Biochemist: Which surface does this antibody Fv cover on its target, the D-Ala-D-Ala carboxypeptidase family metallohydrolase from Acetobacterium?

The target sequence is MGPLTENRLFREQLSVISMDGDGATPHFTKGKFACDCQGAYCDGFPGAMDLWLMLKLEALRNALDSLVIITSGLRCEIRNGEVGGIPRSKHRIGQAADLYAPGIDIERVASIAESLGLTTILYQEQGFVHCEV

The starting Fv is VH: EVQLQESGPSLVKPSQTLSLTCSVTGDSVSKDAVSWIRKFPGNKLEYMGYIYDSGHTNYHPSLKSRISITRDTSKNQYYLQLNSVTTEDTATYYCASIDDMVWGAGTTVTVSS VL: DIVLTQSPATLSVTPGDSVSLSCRASQSYNMILHWYQQKSHESPRLLIKYTTNRVSGIPSRFSGSGSGTDFTLSINSVETEDFGMYFCQQESGNIFTFGGGTKLEIK

Structural biologist: It covers a patch of strands and loops bordered by helices. Numbering each chain sequentially, VH lies over the target's loop residue L67 and helical residues K32 and R61. VL covers Y100 and T71 on the strands and reaches the loops carrying Q38, G103 and Q124. All structures and binding effects here are computed, and none is measured.

Biochemist: What does the mutant VH Y50->W/VL S56->N do?

Structural biologist: It ranks lower than the starting design, which remains the parent. VH Y50 in CDR-H2 rests against target L67, whereas tryptophan finds no stable contact. VL position 56 in CDR-L2 keeps its backbone hydrogen bond and packing with target Q38. The larger ring may fit poorly, though the substitutions are not separated here.

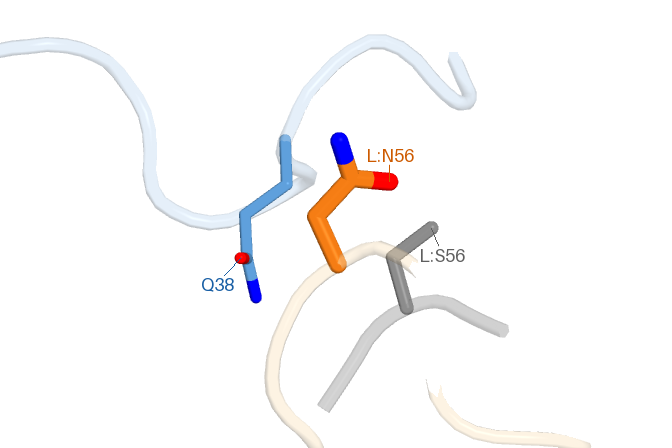
VL S56->N beside target Q38, with the old side chain gray, the new one orange and target residues blue. Only one of the repeated predictions is pictured each time, with dashes for its possible hydrogen bonds; some don't hold up in repeat predictions, and the text doesn't count them.

Biochemist: And VH D99->E, in CDR-H3?

Structural biologist: That is computed to be favorable, and becomes the parent. Aspartate already forms a salt bridge with target K32. Glutamate keeps it and adds packing against K32 and I69. Its extra methylene probably supplies reach and nonpolar surface without giving up the charge.

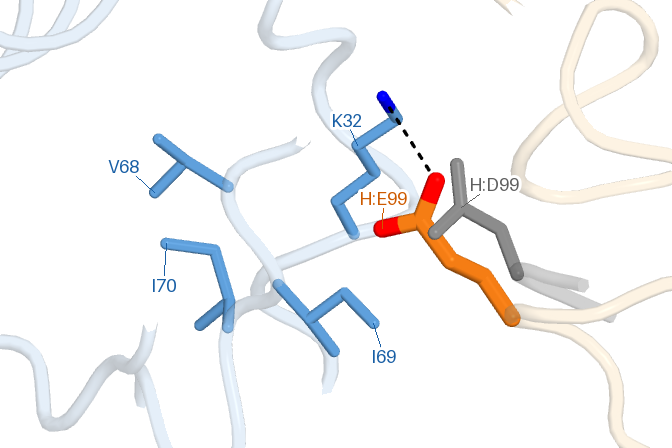
VH D99->E with target K32, V68, I69 and I70.

Biochemist: How does VL N30->G fare?

Structural biologist: This mutant is predicted to bind more tightly, so it is carried forward. In CDR-L1, asparagine touches target I106 and makes a backbone-to-backbone hydrogen bond with Q124. Glycine gives up the I106 contact but keeps the bond, and the backbone of VL G68 gains a hydrogen bond to target E125. Glycine's small size and flexibility may let VL settle better against this loop.

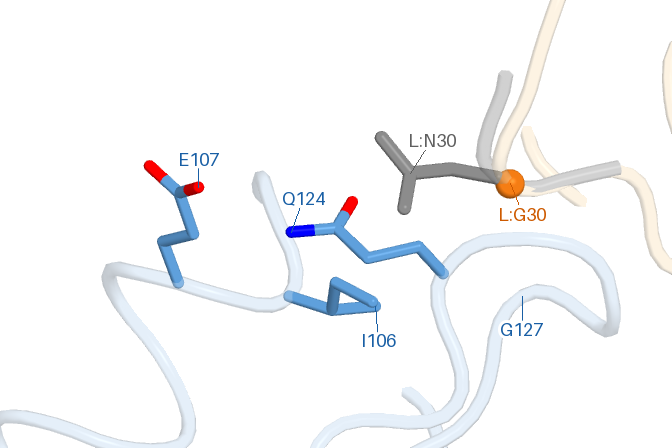
VL N30->G with target I106, E107, Q124 and G127.

Biochemist: What about VL I32->P, in the same CDR?

Structural biologist: It ranks far lower, and the parent stays. Isoleucine lies against target Y100, but with proline the complex has no reliably predicted arrangement, so I cannot describe new contacts. Proline restricts the backbone and lacks an amide hydrogen, which could distort the loop as well as remove useful packing.

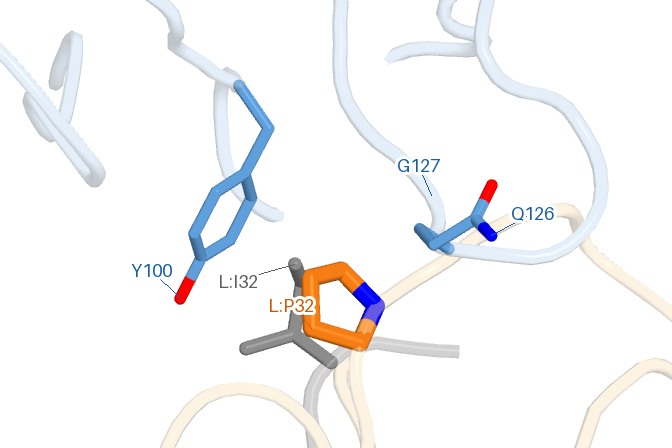
VL I32->P with target Y100, Q126 and G127.

Biochemist: What happens with VL S92->T?

Structural biologist: The ranking is essentially unchanged, and serine is retained. This CDR-L3 residue hydrogen-bonds to target G103, backbone to backbone, and threonine does the same. An added methyl group apparently fits without contributing anything.

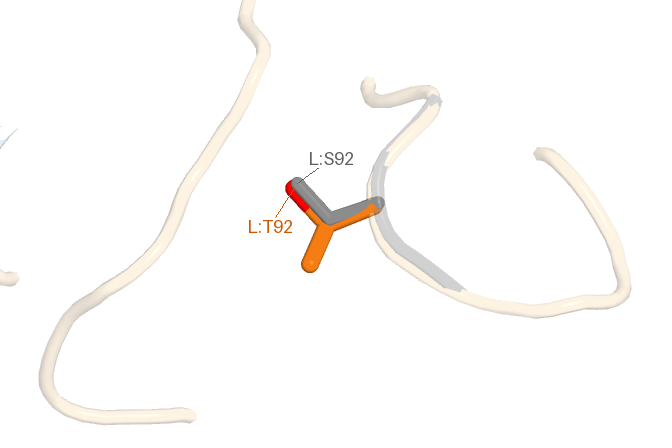
VL S92->T, with no target residue near enough to be drawn.

Biochemist: And VL F96->S, also in CDR-L3?

Structural biologist: Weaker binding is predicted, so phenylalanine stays. Its ring sits against target P102, a common pairing between an aromatic face and proline. Serine makes no lasting contact, and VH Y50 also loses touch with target L67. A small polar side chain probably leaves that space unfilled.

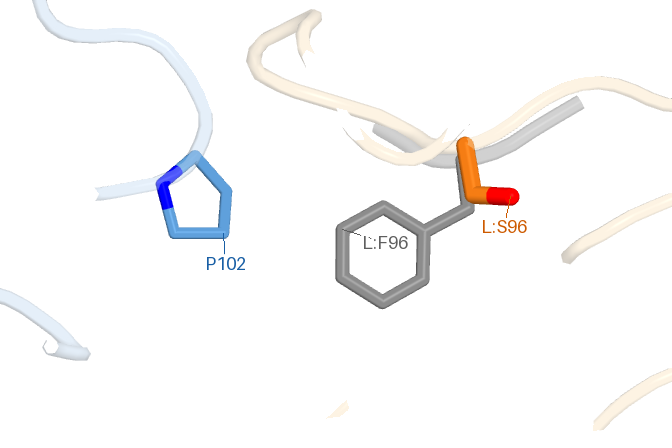
VL F96->S beside target P102.

Biochemist: How does VL S92->Y compare with the parent?

Structural biologist: It is computed to be strongly unfavorable and is dropped. Tyrosine loses the backbone bond to target G103 and has no consistent partner. Also gone are VL G30's bond to Q124, VL K49's salt bridge with D36 and VH Y50's contact with L67. New packing of VL M31 against target Q126 and VL Y50 against Y100 does not compensate. Since threonine is tolerated, I infer that the bulky ring shifts how the Fv sits.

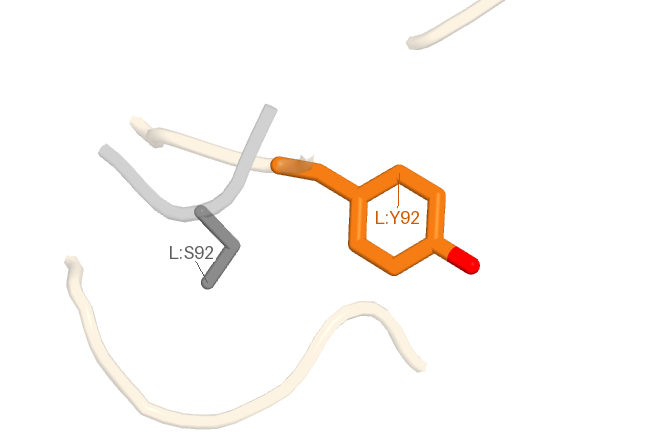
VL S92->Y, with no target residue within drawing range.

Biochemist: What does VL Y29->V/E91->Q give?

Structural biologist: It ranks higher, and both substitutions enter the parent. In CDR-L1, Y29 only grazes target Q124, and valine has no regular contact. In CDR-L3, E91 hydrogen-bonds to target Y100 and leans against it, while glutamine bonds to it through its own backbone.

The neighbors rearrange too. VL M31 gains packing and a backbone-to-backbone bond with target Q126, and VL S67 bonds to E125. The bonds from VL G30 to Q124 and VL G68 to E125 disappear, as does VH Y50's contact with L67. The new fit along this target loop, or removal of a charge near Y100, might help, but neither substitution can take the credit alone.

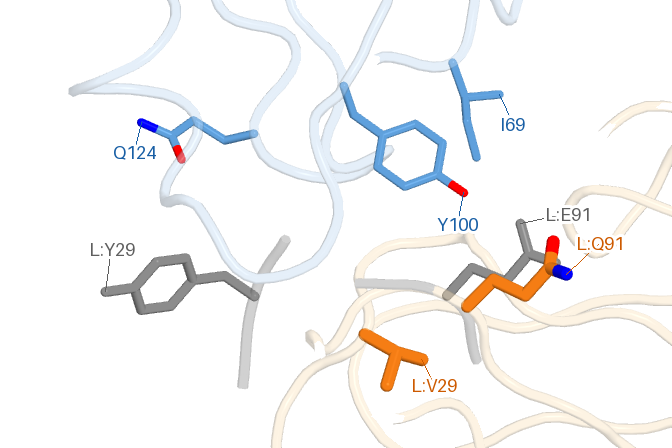
VL Y29->V/E91->Q with target I69, Y100 and Q124.

Biochemist: What about VL R54->L/S56->N, in CDR-L2?

Structural biologist: Predicted binding is about the same, and the parent is kept. Both positions hydrogen-bond to target Q38 through their backbones, before and after. Asparagine preserves the packing and adds a bond to the backbone of Q38, with no net benefit. Main-chain contacts probably explain this tolerance. The result also makes VH Y50->W the likelier cause of the earlier decline, although the parent has since changed.

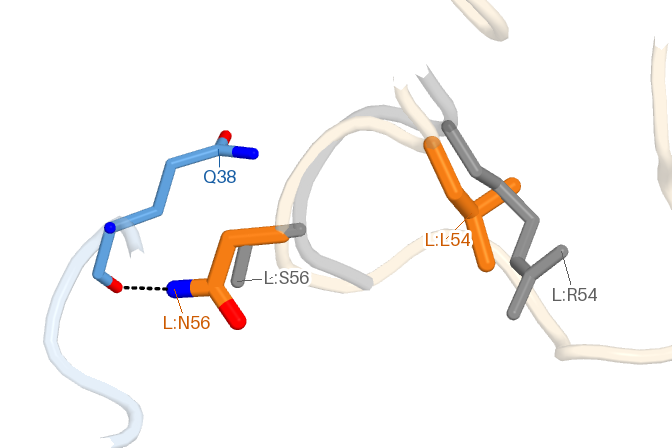
VL R54->L/S56->N beside target Q38.

Biochemist: And VH Y52->T/D53->G, in CDR-H2?

Structural biologist: It ranks about level with the parent and is not adopted. Tyrosine covers target S66 and L67, while threonine reaches only L67. Aspartate hydrogen-bonds to target H27 and forms a salt bridge with R61, but also sits near the like-charged D65. Glycine loses all of these. Meanwhile VH S54 bonds to R61 and VH Y50 regains L67. Those gains, with relief of the repulsion, may offset the losses.

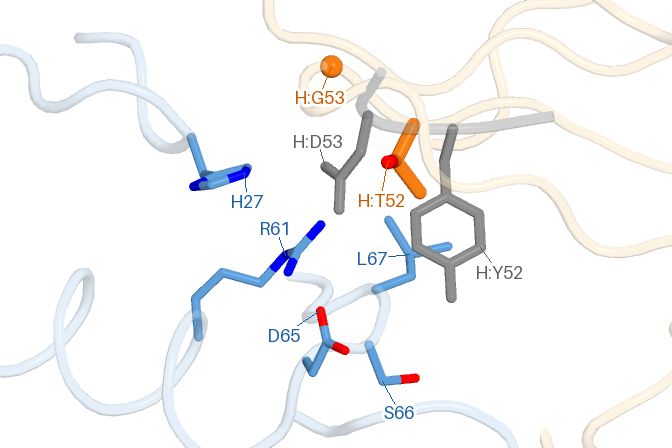
VH Y52->T/D53->G with target H27, R61, D65, S66 and L67.

Biochemist: Does VL V55->A change anything?

Structural biologist: Its computed effect is neutral, so valine remains. Either side chain merely brushes target Q38 from CDR-L2, which suggests little rests on this position. VH Y50 recovers its contact with target L67, without an evident advantage.

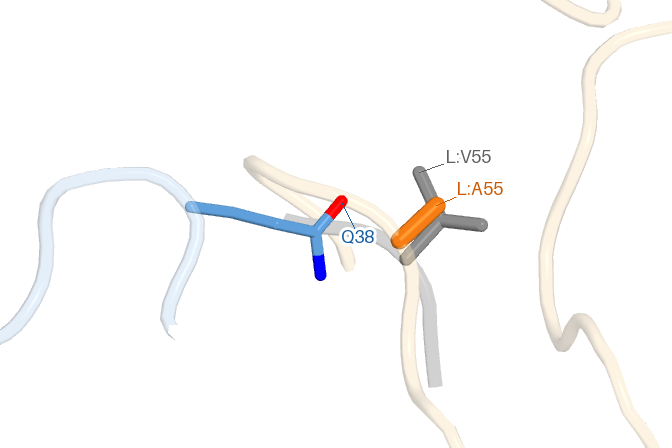
VL V55->A beside target Q38.

Biochemist: How about VL I32->L/Y50->H?

Structural biologist: This mutant is predicted to bind much more weakly and is set aside. In the parent, VL I32 contacts target Y100 and F128, while VL Y50 in CDR-L2 contacts T71 and F128. Leucine keeps only Y100. Histidine keeps T71 and gains packing and a hydrogen bond with Y100, so neither reaches F128.

VL K49 also loses its salt bridge with target D36, VL S67 loses its packing with E125, and VL Q91 bonds to Y100 through its side chain instead of its backbone. I suspect that hydrophobic coverage of these strands matters more than added polar bonds, though I cannot divide the cost between the substitutions.

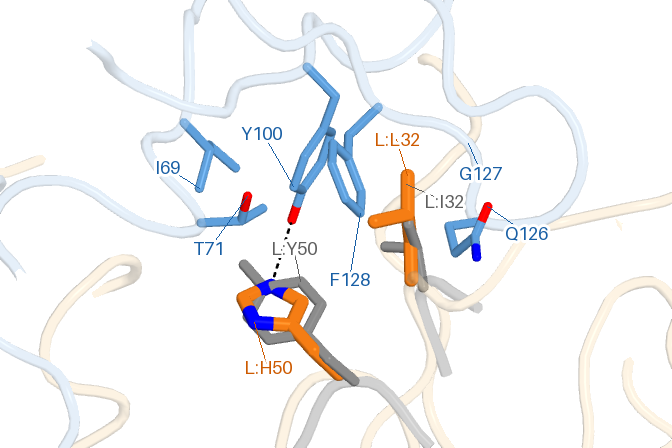
VL I32->L/Y50->H with target I69, T71, Y100, Q126, G127 and F128.

Biochemist: What is the result for VL F96->V?

Structural biologist: It ranks lower, leaving the parent in place. Like serine, valine fails to maintain phenylalanine's contact with target P102. VL S67 also loses its hydrogen bond and packing with target E125. Being hydrophobic seems insufficient here, and the position probably needs the ring's reach or flat face.

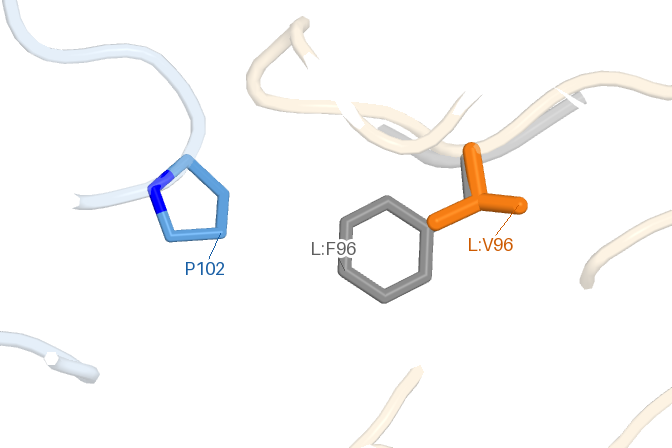
VL F96->V beside target P102.

Biochemist: And VH D32->E/VL Q91->A?

Structural biologist: There is no appreciable change in predicted binding, so neither is kept. VH D32 in CDR-H1 forms a salt bridge with target K32 in the starting design, but in this parent only skims H27 and K32. Glutamate holds no persistent contact. Alanine at VL 91 preserves the backbone bond to target Y100, and VH Y50 again meets L67. The glutamine side chain therefore looks dispensable.

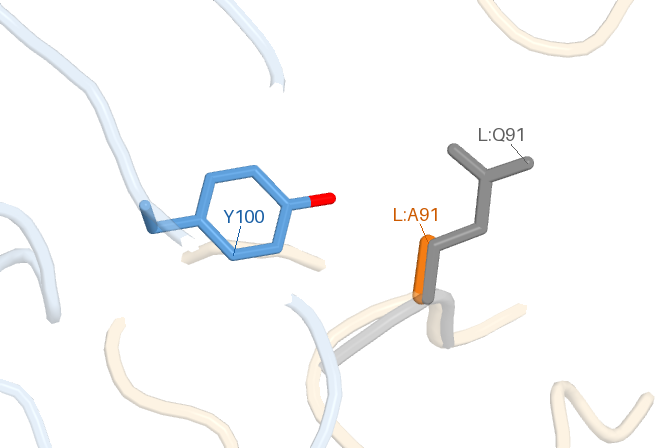
VL Q91->A beside target Y100.

Biochemist: What does VL R54->N/V55->T do?

Structural biologist: It ranks much the same as the parent, which stands. Position 54 retains its backbone bond to target Q38, and threonine at 55 touches Q38 as lightly as valine does. VL S56 loses its packing there at no clear cost. With arginine, leucine and asparagine all accommodated at 54, the main chain appears to be what counts.

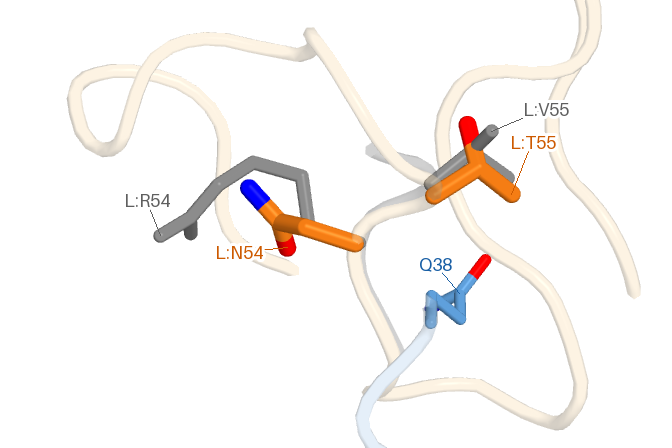
VL R54->N/V55->T beside target Q38.

Biochemist: And VH D32->F?

Structural biologist: It is computed to be neutral and is not carried forward. Aspartate's glancing contacts with target H27 and K32 give way to an equally faint one with P26. VH D53 gains packing against H27, while VH A33 loses L67. The ring seems too peripheral to bury much surface.

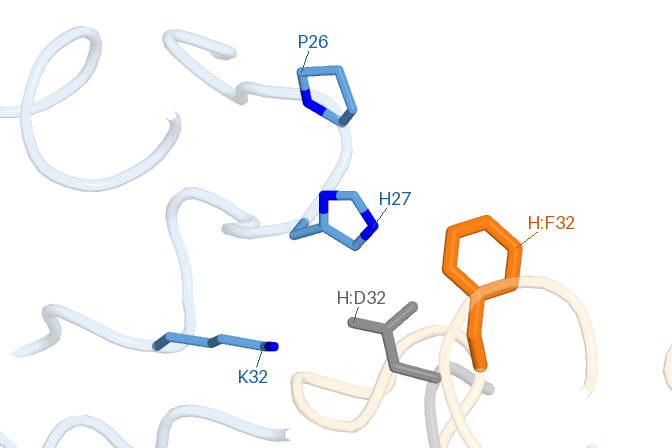
VH D32->F with target P26, H27 and K32.

Biochemist: Which design is best overall?

Structural biologist: The one carrying VH D99->E and VL Y29->V/N30->G/E91->Q. It ranks far higher than the start, and its interface is predicted with confidence.

Its sequence is VH: EVQLQESGPSLVKPSQTLSLTCSVTGDSVSKDAVSWIRKFPGNKLEYMGYIYDSGHTNYHPSLKSRISITRDTSKNQYYLQLNSVTTEDTATYYCASIEDMVWGAGTTVTVSS VL: DIVLTQSPATLSVTPGDSVSLSCRASQSVGMILHWYQQKSHESPRLLIKYTTNRVSGIPSRFSGSGSGTDFTLSINSVETEDFGMYFCQQQSGNIFTFGGGTKLEIK

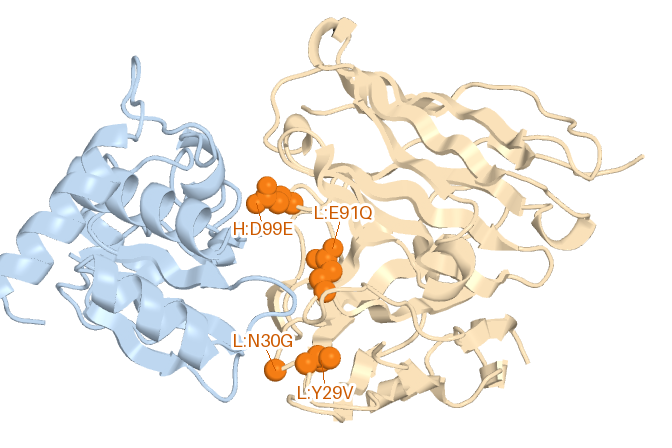
The whole final complex, with the target pale blue, the binder pale orange and side chains that differ from the start as orange spheres.

Biochemist: So what does this target want from a binder?

Structural biologist: The predictions favor hydrophobic coverage of its strands and of P102. That means isoleucine at VL 32 and tyrosine at VL 50 over target Y100, F128 and T71, and phenylalanine at VL 96 against P102. They favor glutamate at VH 99 for target K32, glycine at VL 30, and VL V29 with Q91 as a pair. VL 92 suits a small residue that preserves the backbone bond to target G103.

The best model also covers target L67 with VH A33, Y52 and I98, and pairs VL K49 with target D36, although those contacts are not tested singly. VH 32 and VL 54 to 56 appear tolerant, as does the VH 52 and 53 pair. The predictions argue against proline at VL 32, a bulky ring at VL 92, small side chains at VL 96, the VL I32->L/Y50->H combination and, less certainly, tryptophan at VH 50.